Substitutions in a nanobody against a cyanobacterial HEPN domain-containing protein

Target sequence: MYSISKAALKEEVEKLAEKAFHQRLISGYGDGEFPNKYQIVYEGKPRHFSLEHARIFLEELMQW

Starting nanobody: QVQLAESGGGLVQAGGSLRLSCAASGRTSGIHQMGWFRQAPGKERDFVAGIHFVSGRTYYADSVKGRFTITRDNYKNTLYLQMDSLKPEDTAVYYCKGRSLDVEVVTADVVWGQGTLVTVSS

Computed backbone of the complex, before any changes:
């Protein structure tokens, strides 16, 4: 795993979230209402992650 | 904590059919996807078919599309693989795989079944 800037990590997370959304694995994504948290709607519930945890979560959903 | 048990393997002539089952037991609530993999002698374990639980979408390796069908019984926690038009090339040990996720701590785990042998004679 490479160390990446916060801006680069945010861009990566948004690409992963968009892909998961189009595969209907999540039903919503974005910055949300909490500072320094990324929101993902999973199983009908909004969930709030750090950017790194959001990346891990989204990668898990899309792996076999 | 989660156990997978395959059944339904056996010997069948080319052109025949078999139905594999994979029963999940234990703490199954975190499982978000399951699939079938197969391993022929001397080869790596290859993806065959899978299903994502949230979307309900199914996925197939190109080599089995149109011949194999994956389904899941949500209430029985059982995954099925209907295998039709079997070929000698389908001969392998078939494994069930589950992926689970703890959303709160964002940790994932993989569980495999013991495998069930499918032999397709020419």
């Amino acid at each position: 795993m490479y160390s990446i800037s916060k801006a680069a990590l945010k861009e990566e997370v948004e690409k992963l979230a968009e892909k998961a959304f189009h595969q209907r694995l999540i039903s919503g994504y974005g910055d949300g209402e909490f500072p320094n948290k990324y929101q993902i709607v999973y199983e009908g519930k909004p969930r709030h992650f750090s950017l790194e945890h959001a990346r891990i979560f989204l990668e898990e959903l899309m792996q076999w | 904590q989660v156990q997978l048990a395959e059944s339904g393997g056996g010997l069948v002539q080319a052109g025949g059919s078999l139905r594999l089952s994979c029963a999940a037991s234990g703490r199954t609530s975190g499982i978000h996807q399951m699939g079938w993999f197969r391993q022929a002698p001397g080869k790596e374990r290859d993806f065959v078919a899978g299903i994502h639980f949230v979307s309900g979408r199914t996925y197939y390796a190109d080599s089995v599309k149109g011949r194999f069908t994956i389904t899941r019984d949500n209430y029985k926690n059982t995954l099925y693989l209907q295998m039709d038009s079997l070929k000698p090339e389908d001969t392998a040990v078939y494994y069930c795989k589950g992926r689970s996720l703890d959303v709160e701590v964002v940790t994932a785990d993989v569980v495999w079944g013991q495998g069930t042998l499918v032999t397709v004679s020419s």

The site spanned the target's helical Q23, H53, I56, F57, E60 and L61, strand residues Y42, R47 and F49, and loop residues including R24, L25, Q63 and the C-terminal W64. Numbering is sequential along each chain rather than by antibody convention. All structures and outcomes came from computational prediction, and none was measured. Each step was made on the baseline, the best design up to then.

The first step was G50M/R99Y. G50 in CDR2 grazed target W64, while R99 in CDR3 formed a salt bridge with target E60, lay against Q63 and W64, and hydrogen-bonded to the W64 backbone. The variant ranked lower and was dropped. It had no reliable pose. Tyrosine cannot keep the charge pairing, a plausible cost, though methionine may also have contributed.

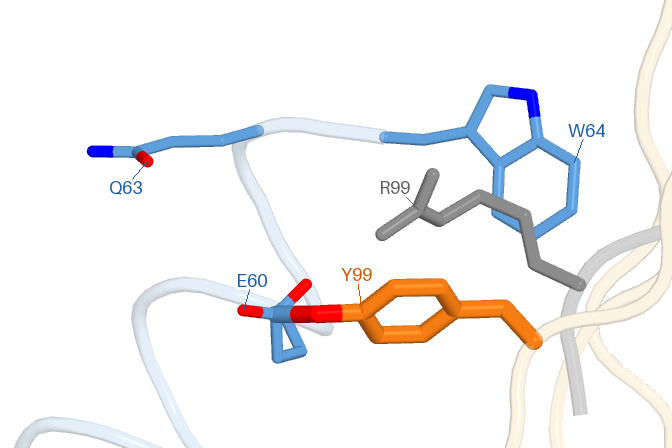
R99Y beside target E60, Q63 and W64, with the old side chain gray, the new one orange and target residues blue. Dashes in these pictures mark polar contacts in a single prediction; a bond that most other predictions lack is treated as absent in the text.

In Q33M/G50N, the same glycine changed along with Q33 of CDR1, which touched target W64 and hydrogen-bonded to the Q63 backbone. The pair was predicted to stabilize the complex and became the baseline. M33 gave up the hydrogen bond, but it, N50 and the binder's K97 all rested on W64, suggesting a snugger enclosure of the indole ring. R99 gained a bond to the target E60 backbone and L101 reached target L61, while H32 lost E60 and H52 lost W64.

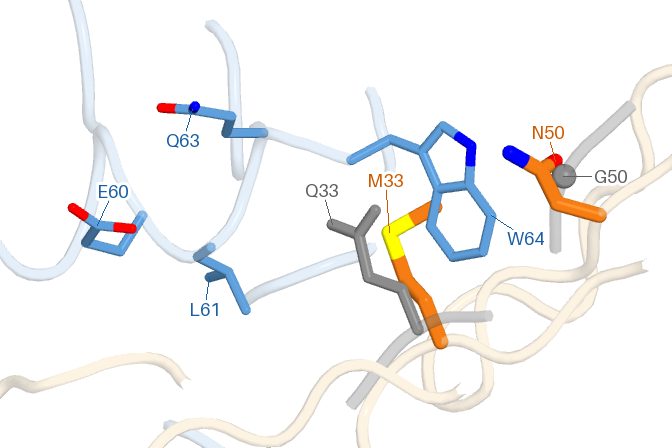
Q33M/G50N with target E60, L61, Q63 and W64.

M33A/N50G shortened both of these neighbors of target W64. It ranked below the baseline and was not kept. A33 still reached the ring, but G50 hardly did, and framework F37 lost it. New W64 contacts from the binder's H52, Y59 and K97 apparently did not make up for the thinner enclosure.

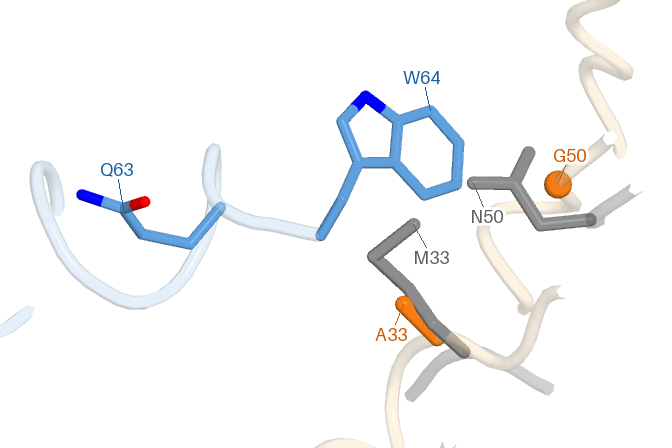
M33A/N50G with target Q63 and W64.

Next came M34W/S55Q. M34 in CDR1 only brushed target W64, and S55 in CDR2 lay against target R24. A large destabilization was predicted, and the baseline stayed. No dependable pose emerged. Position 34 usually points into the nanobody core, where tryptophan might not fit, but an effect of glutamine could not be excluded.

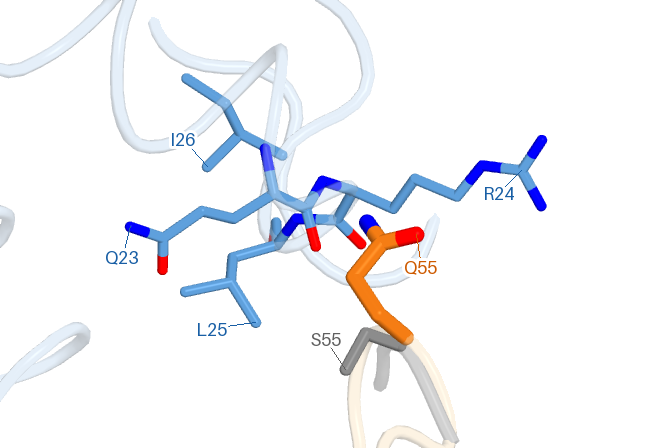
S55Q, overlaid on the earlier pose, with target Q23, R24, L25 and I26.

K97R/R99G altered two CDR3 residues touching target W64, of which R99 also held the E60 salt bridge and bonds to the E60 and Q63 backbones. The result ranked far lower and was discarded. With the placement uncertain, the likeliest reading was that glycine removed this polar network and an arginine two positions away could not replace it.

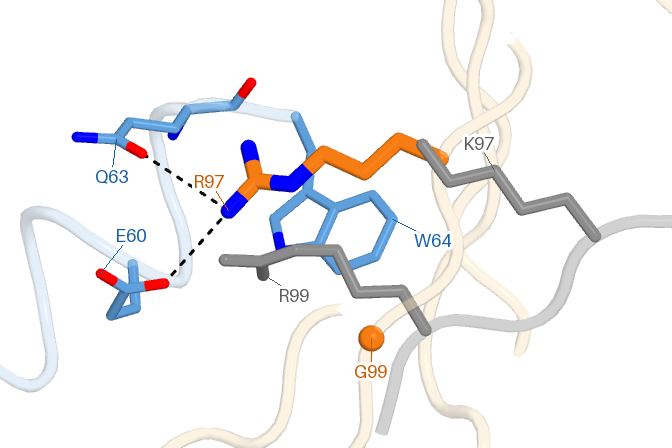
K97R/R99G with target E60, Q63 and W64.

M33F/R99Y put aromatic rings in place of the methionine on target W64 and the arginine paired with target E60. This was predicted to destabilize the complex severely and was set aside. Again there was no trustworthy pose. Every variant lacking R99 had ranked lower, which pointed to the arginine, although each carried a second change and phenylalanine could have crowded W64.

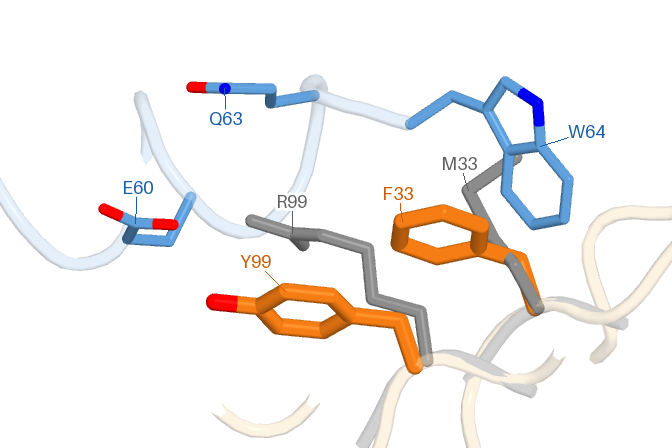
M33F/R99Y, superimposed on the earlier pose, with target E60, Q63 and W64.

The following step was H32Y/V103L. H32 in CDR1 touched target L61, and V103 in CDR3 sat among target Y42, R47, F49 and F57. The baseline outranked it and was retained. The variant could not be placed with confidence. Both replacements were larger, and leucine may have overfilled the largely aromatic pocket, but the two effects were not separated.

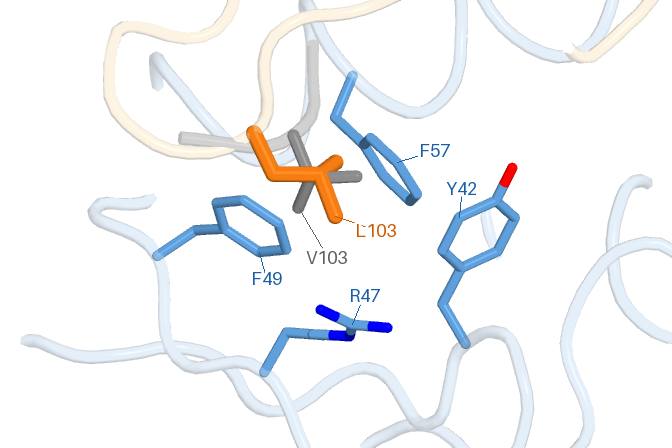
V103L among target Y42, R47, F49 and F57.

L101S/V106I changed the CDR3 residues along the target helix, where L101 covered F57, E60 and L61, and V106 met I56 and F57. It ranked much lower and went no further. No clear binding mode was found. A small, polar serine would leave the hydrophobic helix face uncovered, which seemed a likelier cause than isoleucine's added carbon.

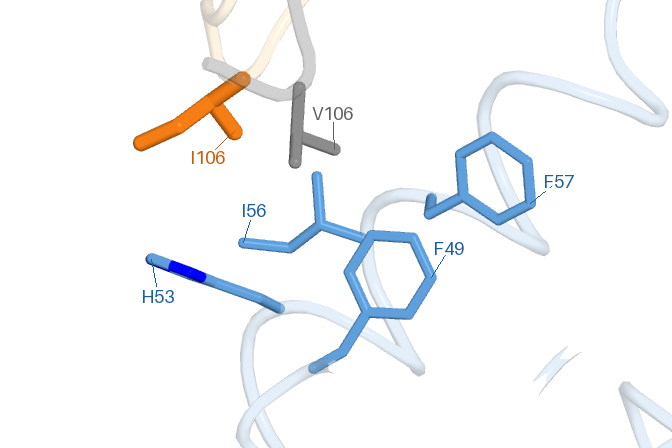
V106I, laid onto the earlier pose, with target F49, H53, I56 and F57.

R57K/V106A paired that valine on target I56 and F57 with CDR2's R57, which by then only skimmed target H22 and Q23. The ranking was essentially unchanged, so the baseline stood. K57 found no lasting partner, while A106 kept both helix contacts. Neither the arginine nor valine's branching appeared essential.

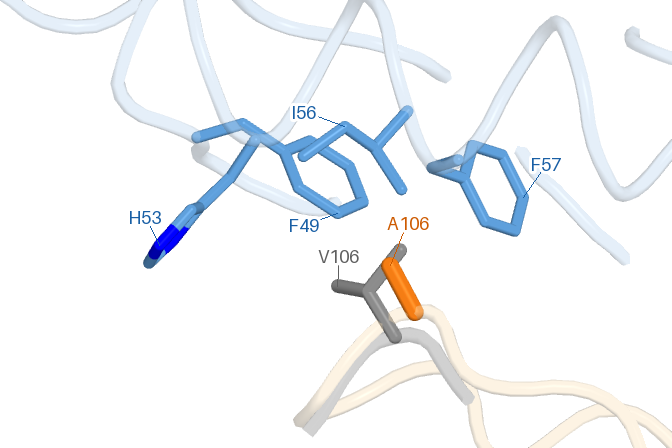
V106A with target F49, H53, I56 and F57.

N50G/R57N removed the asparagine against target W64 and replaced the arginine near target H22 and Q23. It was predicted to destabilize the complex and was left behind. N57 hydrogen-bonded to target R24 and the Q23 backbone, and M33, Y59 and V106 gained contacts. However, G50 scarcely reached W64, F37 again lost it, and R99 lost its bond to the E60 backbone. Both returns to glycine had thus loosened the fit around W64, the probable cost.

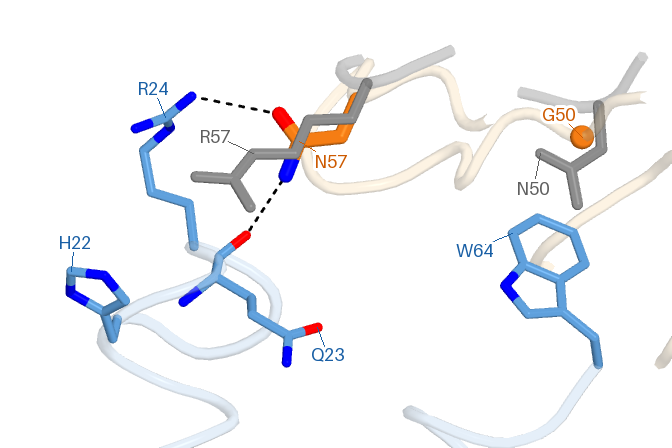
N50G/R57N with target H22, Q23, R24 and W64.

L101V/V106T revisited the two residues sharing target F57, the leucine also touching E60 and L61 and the valine I56. The design fell far down the ranking and was abandoned. Its pose was unresolved. Valine may have been too short to span the helix face, and threonine would bring a hydroxyl to a nonpolar patch. Since alanine had been tolerated at 106, shortening L101 was the common suspect.

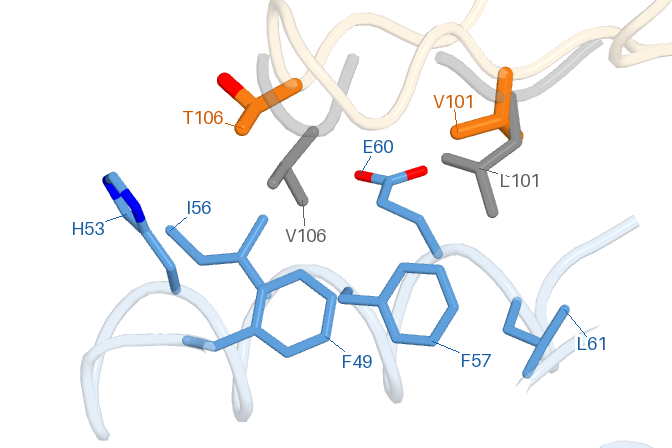
L101V/V106T, overlaid on the earlier pose, with target F49, H53, I56, F57, E60 and L61.

N50V/V54E changed two CDR2 residues, N50 against target W64 and V54 against target L25 and Y42. Strong destabilization was predicted, leaving the baseline in place. No convincing pose was obtained. Glutamate would put a charge on a hydrophobic patch, near the target's own E43, and branched valine might also have fitted poorly beside W64.

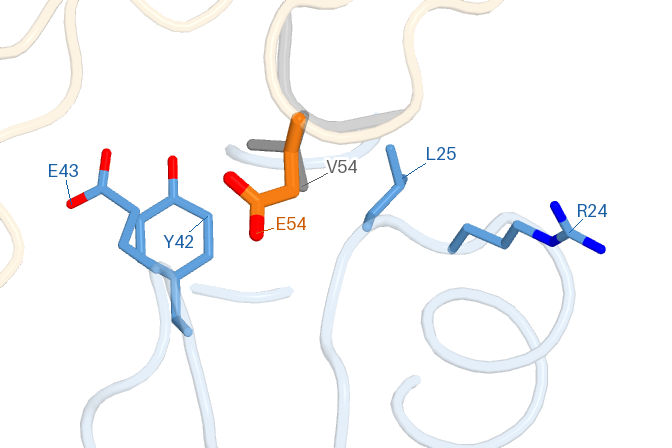
V54E with target R24, L25, Y42 and E43.

V106L/A108V enlarged two CDR3 residues, V106 on target I56 and F57 and A108 at the fringe of target E60. This variant ranked higher and was adopted as the baseline. L106 kept both contacts and extended to H53, while V108 settled against E60. Broader nonpolar coverage of the helix probably helped, though neither substitution was tested alone.

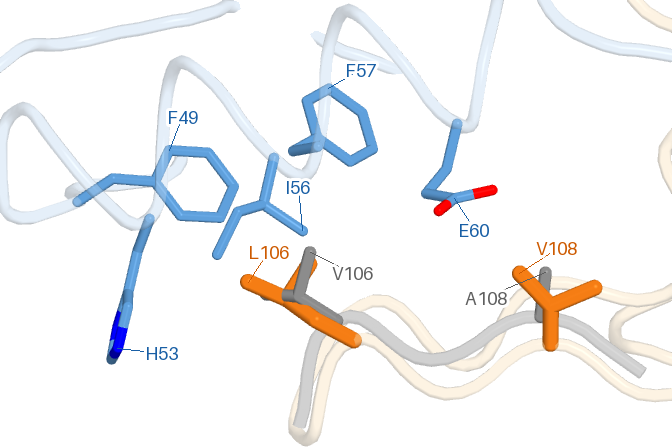
V106L/A108V with target F49, H53, I56, F57 and E60.

M33L/V108I made conservative changes to the residues resting on target W64 and E60, respectively. It ranked far below the baseline and was rejected. Without a reliable pose, contacts could not explain the drop. Leucine may have lacked methionine's flexibility around the indole, or isoleucine may have been too large beside the helix.

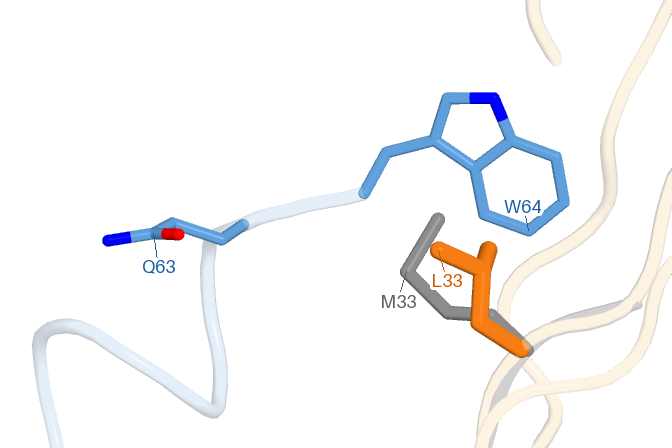
M33L, superimposed on the earlier pose, with target Q63 and W64.

H52Q/R57N replaced CDR2's H52, which touched target L25, and the arginine that lightly met target H22 and Q23. The complex was predicted to be more stable, and this became the baseline. Q52 kept the L25 contact, and N57 hydrogen-bonded to the Q23 backbone. A neutral amide may have suited the vicinity of positive target R24, though Q52 could have shared the credit. This also supported blaming N50G for the earlier N50G/R57N result.

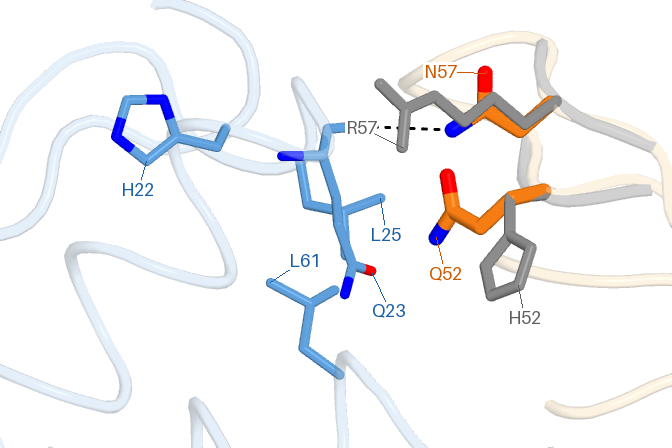
H52Q/R57N with target H22, Q23, L25 and L61.

Y59M/V105T changed a CDR2 and a CDR3 residue, neither in persistent contact with the target. It ranked above the baseline and was carried forward. The new side chains made no steady contacts either, so the interface did not explain the gain.

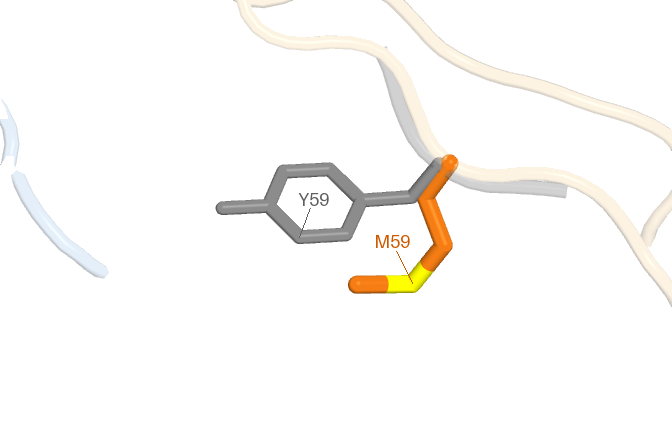
Y59M, with no target residue close enough to be drawn.

The best design carried Q33M/G50N/H52Q/R57N/Y59M/V105T/V106L/A108V. It ranked far higher than the start and had a confidently predicted interface, although the N57 hydrogen bond was no longer among its contacts.

Final nanobody: QVQLAESGGGLVQAGGSLRLSCAASGRTSGIHMMGWFRQAPGKERDFVANIQFVSGNTMYADSVKGRFTITRDNYKNTLYLQMDSLKPEDTAVYYCKGRSLDVETLTVDVVWGQGTLVTVSS

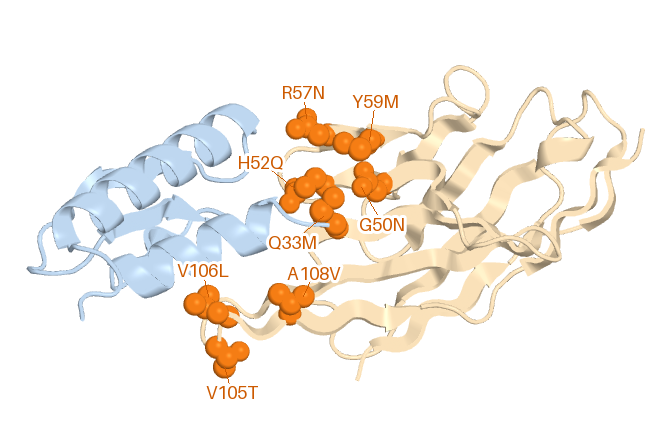
The final complex, with the target pale blue, the binder pale orange and side chains that differ from the start as orange spheres.

Because substitutions came in pairs, the preferences at single positions remained inferences. The predictions favored enclosing target W64 with the binder's flexible M33, compact N50, F37 and K97, and keeping R99 to pair with target E60 and bond to the neighboring backbone. Along the target helix from H53 to L61, they favored aliphatic side chains: leucine at binder positions 101 and 106 and valine at 108. Small nonpolar valines at 103 and 54 suited the target's Y42, R47, F49 and F57 pocket and its L25 and Y42 patch, and neutral amides at 52 and 57 suited the edge near Q23 and L25.

The predictions argued against replacing binder R99, shortening L101, returning position 50 to glycine or placing an acid at 54. Variants with more bulk at 32 and 103 or at 34 and 55 also ranked lower, as did those that exchanged M33 for alanine, leucine or phenylalanine.